# Editing a minibinder against an acyl carrier protein

Target, an acyl carrier protein from Cystobacterineae: MNRDALKKTVLDALSTVAPELAPSTLRPDEPLREQLDIDSFDFLQCIVEVDRVLGVSIPEEDYGRLATLDGFVDYLARRLAAPGTQSSLPTQESGR

Starting minibinder, 63 residues: GKSEFEEIREIVQRLIERHPEVAEELEAAFEYGVARKQGLPLKNEEAAKALEAVVWSRVDGNQ

The predicted pose of the binder on its target:
Amino acid sequence: MNRDALKKTVLDALSTVAPELAPSTLRPDEPLREQLDIDSFDFLQCIVEVDRVLGVSIPEEDYGRLATLDGFVDYLARRLAAPGTQSSLPTQESGR
Amino acid sequence: GKSEFEEIREIVQRLIERHPEVAEELEAAFEYGVARKQGLPLKNEEAAKALEAVVWSRVDGNQ
Repeated sequence: MNRDALKKTVLDALSTVAPELAPSTLRPDEPLREQLDIDSFDFLQCIVEVDRVLGVSIPEEDYGRLATLDGFVDYLARRLAAPGTQSSLPTQESGR
Repeated sequence: GKSEFEEIREIVQRLIERHPEVAEELEAAFEYGVARKQGLPLKNEEAAKALEAVVWSRVDGNQ
């Protein structure tokens, strides 16, 4: 997987909830919530957007891996690259 | 499909299952968040603190 593309996906999701975000000002190894004016609802909105774009459903027990931009990107890279573990997009069933 | 708010509601329902002691507060926090995003009058801001506590404790790496 291309890590630059994953970073862009996360930054796009963050920009939806923090539209004044300047991506070049974000420190990738420091906590996102300390750098952005986002609340917990905004964070869940990002989780939903990432799932819609990438098909990666992030469970509550993994939220601690998402505290920084680097952590978020690393987590997604592992989820998409893991053999025998697959993310599914929420889609209509193919008629059963 | 599901709307974005319906998908967020599903996450909040799973949070309620894991945190039943604050279930009513989490439901109110969801409604507060929807109202904020829709530009509607905000009520029960204190309920939003339950969602903050649950989500941010997980993001900060605490149990």

The site was a largely helical face of the target. It combined hydrophobic side chains (F41, F43, L44, V48, Y63) with acidic ones (D39, D42, E49, E60), the polar S40 and Q45, and the basic R33 and R52. The binder met it with three helices.

All structures and binding outcomes described here were computed, not measured. Each step edited the incumbent, the best design up to that point, and was compared with it. Edited residues always belong to the binder.

## Step 1: K2P, R36N, W56M

K2 grazed target R52, R36 formed salt bridges with target D39 and D42, and W56 lay against target R33, I38, D39, S40 and F43. Predicted affinity decreased sharply, and no reliable bound structure emerged. Losing the broad indole ring plausibly contributed, although the edits could not be separated.

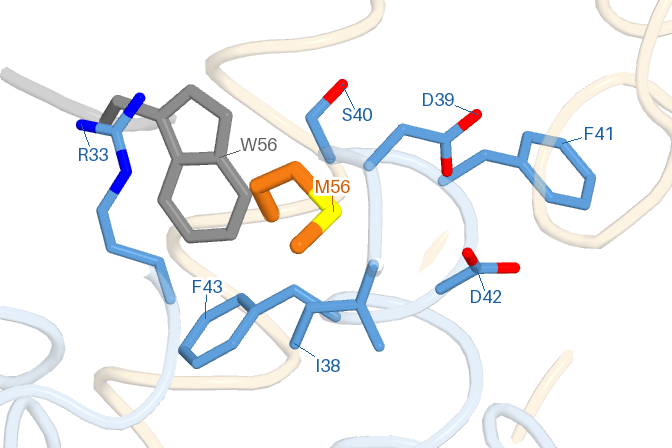
W56M overlaid on the incumbent's pose near target R33, I38 and F43, with the old side chain gray, the new orange and target residues blue. These views use one predicted model apiece and draw its polar contacts as dashes; the text counts only contacts that most of the models share.

## Step 2: K37L

K37, in helix 2, rested against target F41, paired with D42 and hydrogen-bonded to Q45. The variant was predicted to bind far worse, and its placement became uncertain. Leucine keeps a hydrocarbon surface but lacks lysine's charged tip, so those polar interactions were probably important.

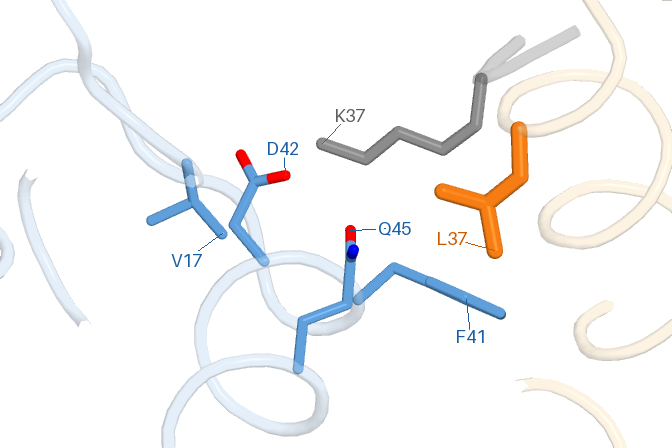
K37L with target F41, D42 and Q45.

## Step 3: E4N, L15H, L51A

E4 hydrogen-bonded to target Q45, L15 touched target E60, and L51 covered target S40 and L44. Predicted affinity decreased steeply. H15 added a hydrogen bond to target Y63, but N4 scarcely reached Q45 and A51 lost steady contact. The losses apparently outweighed the gain.

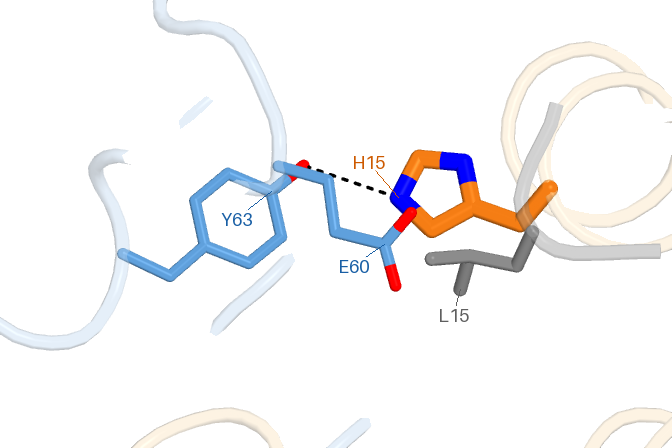
L15H with target E60 and Y63.

## Step 4: E4R, R58Q

E4 engaged target Q45, while R58 lay along target E60 and Y63, forming a salt bridge with the former. Predicted affinity was essentially unchanged, and the incumbent stayed. R4 paired with target E49 but approached the like-charged R52. Q58 kept the packing without the salt bridge, so gains and losses may have cancelled.

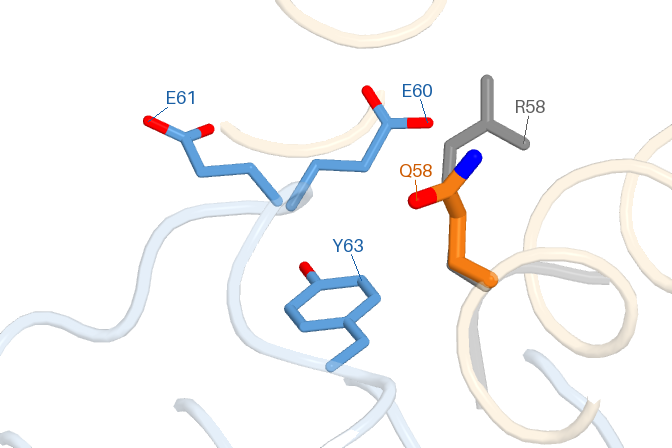
R58Q with target E60, E61 and Y63.

## Step 5: R18K

R18, in helix 1, formed salt bridges with target E60 and E61. The variant was predicted to bind about equally well and was not kept. The shorter lysine only brushed these glutamates, suggesting that the bridges contributed little.

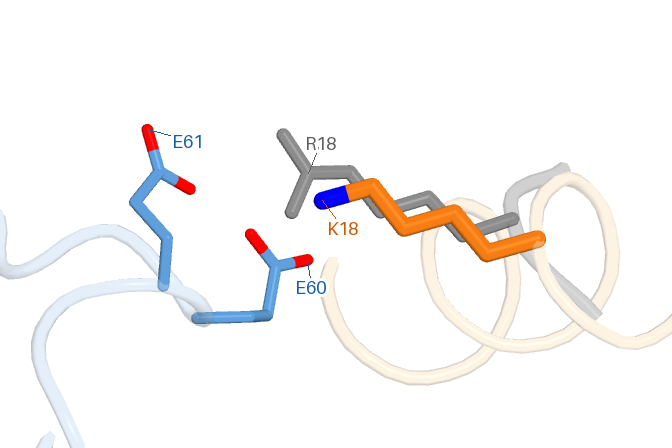
R18K with target E60 and E61.

## Step 6: L51N, D60S

In helix 3, L51 contacted target S40 and L44, and D60 paired with target R33. Predicted affinity held roughly level, leaving the incumbent in place. N51 made no lasting contact and S60 grazed target Y63 and G64, while binder I11 gained contact with Y63. A shifted pose may have compensated for the losses.

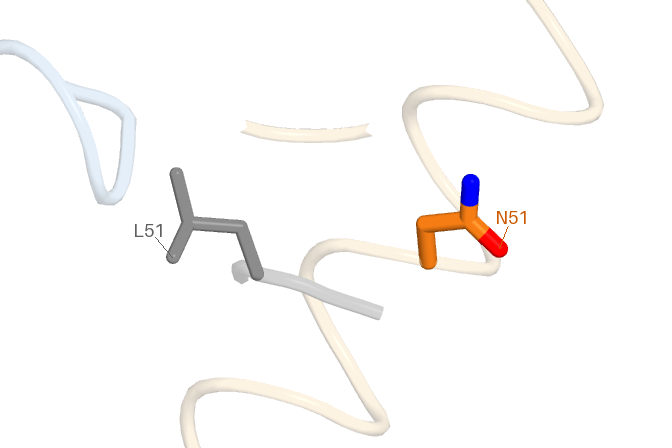
L51N, with the old binder overlaid on the new pose and no target residue close enough to draw.

## Step 7: F5Y, G33Y, V34G

F5 and V34 both pressed against target F41, which G33 hardly reached. This design was predicted to bind worse. Y5 retained the contact and Y33 met target D39 and F41, but G34 lost touch. Glycine may have uncovered part of F41 and loosened helix 2.

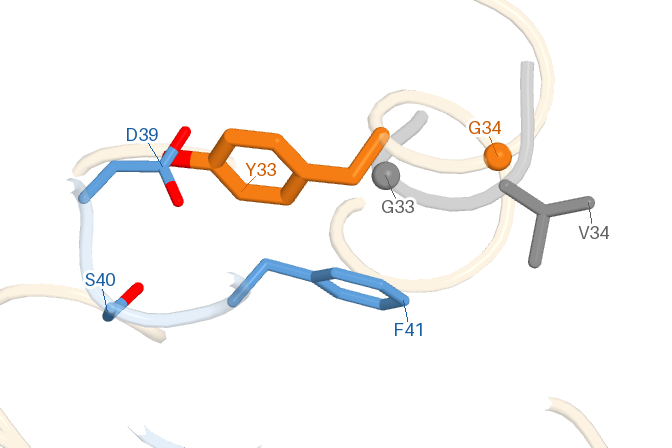
G33Y and V34G with target D39, S40 and F41.

## Step 8: F5D, I8K, L51W

F5 touched target F41, I8 nestled among target F41, L44, Q45 and V48, and L51 met target S40 and L44. Predicted affinity decreased greatly, with no dependable pose. Placing charges against a hydrophobic patch was probably costly, and tryptophan may have been too bulky.

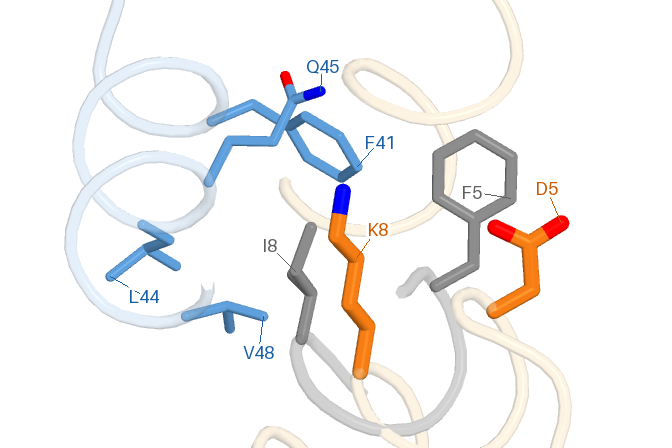
I8K and F5D overlaid on the incumbent's pose near target F41, L44, Q45 and V48.

## Step 9: E4R, L15G, R36K

E4 contacted target Q45, L15 target E60, and R36 target D39 and D42. The combination was predicted to bind much worse and could not be placed reliably. Since E4R had been tolerated in step 4 and R36K preserved the charge, the likeliest cause was glycine destabilizing helix 1.

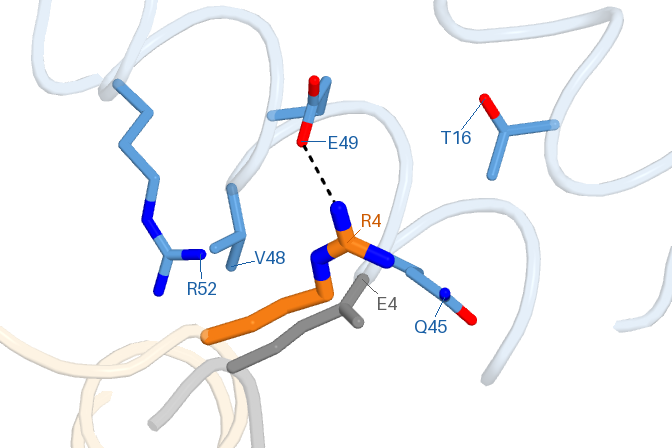
E4R with target Q45, E49 and R52.

## Step 10: K37Y, L51T, W56E

K37 engaged target F41, D42 and Q45, L51 covered target S40 and L44, and W56 spanned target R33 to F43. A large decrease in predicted affinity followed, and the binding mode was unresolved. Losing K37 might alone have sufficed, as in step 2, and E56 would also have brought negative charge near target D39.

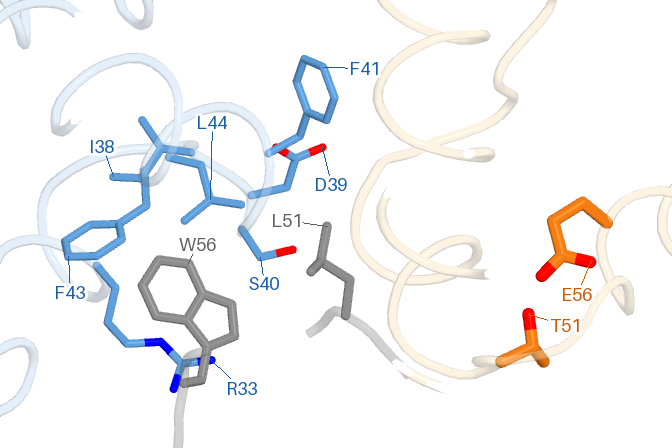
W56E and L51T overlaid on the incumbent's pose near target D39, S40, F43 and L44.

## Step 11: R58L

R58 lay against target Y63, formed a salt bridge with E60 and made a backbone hydrogen bond to G64. Predicted affinity increased, and this variant became the incumbent. L58 gave up E60 but kept the other interactions. A nonpolar, helix-favoring leucine probably suited the tyrosine ring better than arginine or the glutamine of step 4.

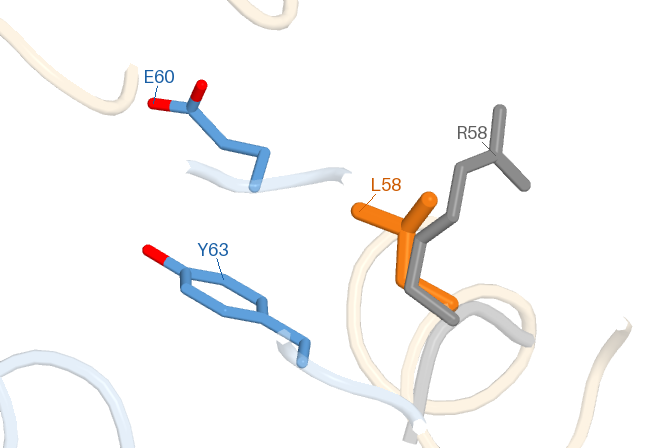
R58L with target E60 and Y63.

## Step 12: E4L, W56L

E4 hydrogen-bonded to target Q45 near the like-charged E49, and W56 covered the target surface around I38 and F43. The pair was predicted to bind far worse. L4 touched target Q45 and V48, whereas L56 made no steady contact, pointing to the missing ring as the likelier cause.

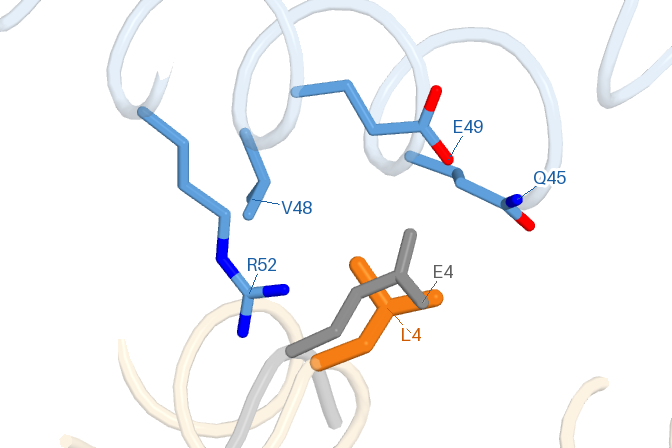
E4L with target Q45, V48, E49 and R52.

## Step 13: E7M, L51S

E7 touched target V48 close to the acidic D51, and binder L51 contacted target S40, F41 and L44. Predicted affinity decreased. M7 still met V48, but S51 disengaged, and binder V55 lost target F43 and L44. Similar losses had been tolerated in step 6, so the contacts did not fully explain this result.

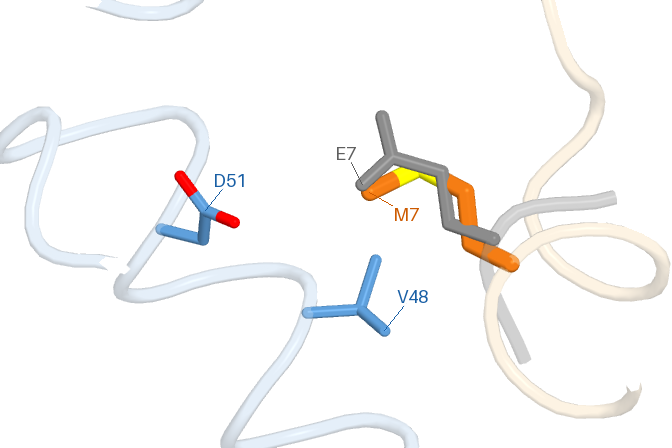
E7M with target V48 and D51.

## Step 14: E52Q, V55W, D60Q

E52 hydrogen-bonded to target S40 beside the like-charged D39, V55 sat against target S40, F43 and L44, and D60 paired with target R33. Predicted affinity decreased substantially. Q52 still bonded to S40, but W55 lost F43 and Q60 moved toward target Y63, G64 and A67. Tryptophan may have overfilled the valine's space.

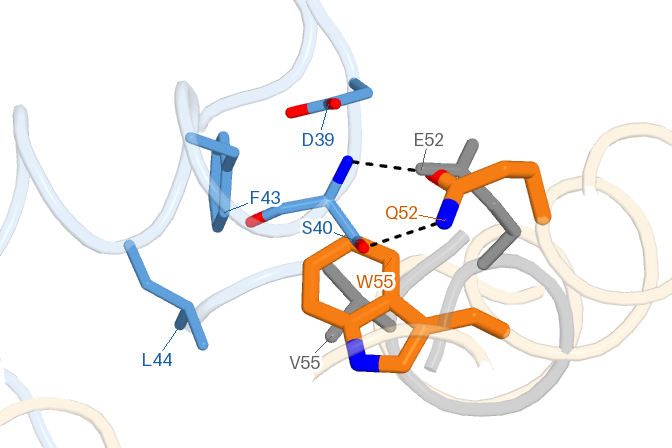
E52Q and V55W with target D39, S40, F43 and L44.

## Step 15: E4D, L51F

E4 bonded to target Q45, and L51 lay on target S40, F41 and L44. The result was predicted to bind much worse. Both replacements kept these contacts, and D4 added a salt bridge with target R52. The reason was unclear, though phenylalanine may have displaced helix 3, as binder V55 lost target F43.

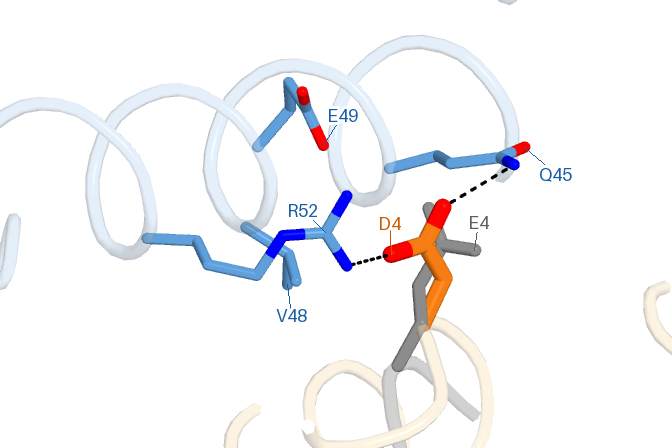
E4D with target Q45, E49 and R52.

## Step 16: W56Y

W56 touched target R33, I38, D39, S40 and F43. With tyrosine there, predicted affinity decreased. Y56 reached only R33, suggesting that a smaller aromatic ring could not cover the same surface.

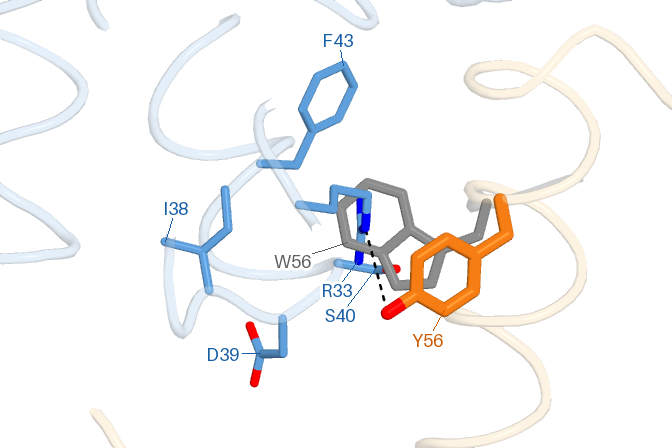
W56Y with target R33, I38, D39, S40 and F43.

## Step 17: E4V, E52D

E4 bonded to target Q45 near E49, while E52 bonded to target S40 and crowded D39. This design was predicted to bind better and became the incumbent. V4 lay against target Q45, V48 and R52, and the shorter D52 kept the S40 hydrogen bonds while clearing D39. Either edit, or both, may have helped by relieving repulsion between acids.

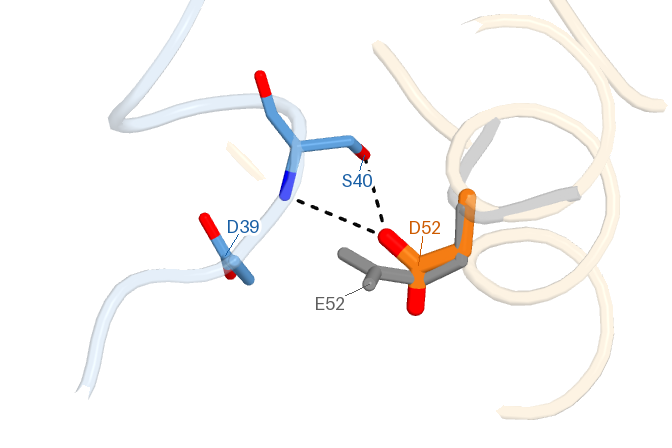
E52D with target D39 and S40.

## Step 18: E17A, R36K, N62L

E17 and N62 had no steady target contact, and R36 bridged target D39 and D42. Predicted affinity increased, and the edits were kept. K36 paired only with D39, and neither A17 nor L62 engaged the target. The contacts did not explain the gain.

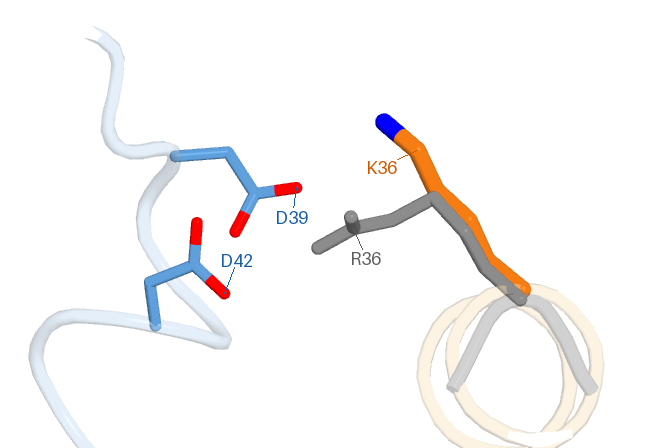
R36K with target D39 and D42.

## The best design and what the target favors

The best design carried E4V, E17A, R36K, E52D, R58L and N62L. It had a confidently modelled interface and was predicted to bind far better than the start.

Final sequence: GKSVFEEIREIVQRLIARHPEVAEELEAAFEYGVAKKQGLPLKNEEAAKALDAVVWSLVDGLQ

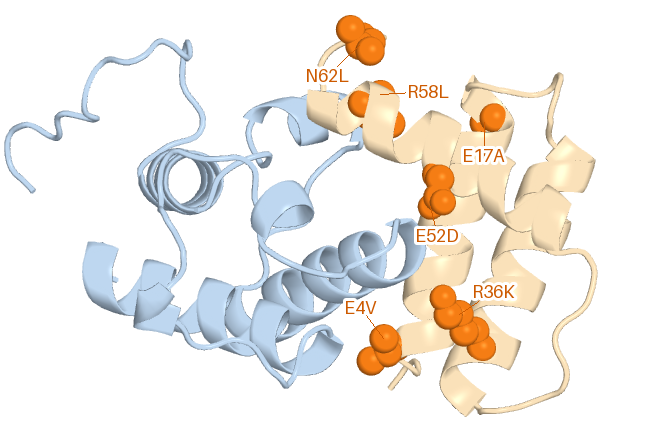
The final complex, with the target pale blue, the binder pale orange and the changed side chains as orange spheres.

The predictions favored hydrophobic cover for target F41, F43 and L44, supplied by binder F5, I8, I11, F30, V34, L51, V55 and V59. The clearest individual preferences were lysine at binder position 37, reaching target D42 and Q45, tryptophan at 56, spanning target R33 to F43, and leucine at 58, against target Y63. Support for valine at 4, a positive residue at 36 and aspartate at 52, hydrogen-bonding to target S40, came only from combined edits.

Binder salt bridges to target E60 and E61 appeared dispensable. The predictions argued against smaller side chains at binder position 56 and losing the charge at 37. Less certainly, they disfavored charges at 5 and 8, aromatic bulk at 51 or 55, glycine within the helices, and acids crowding the target's own.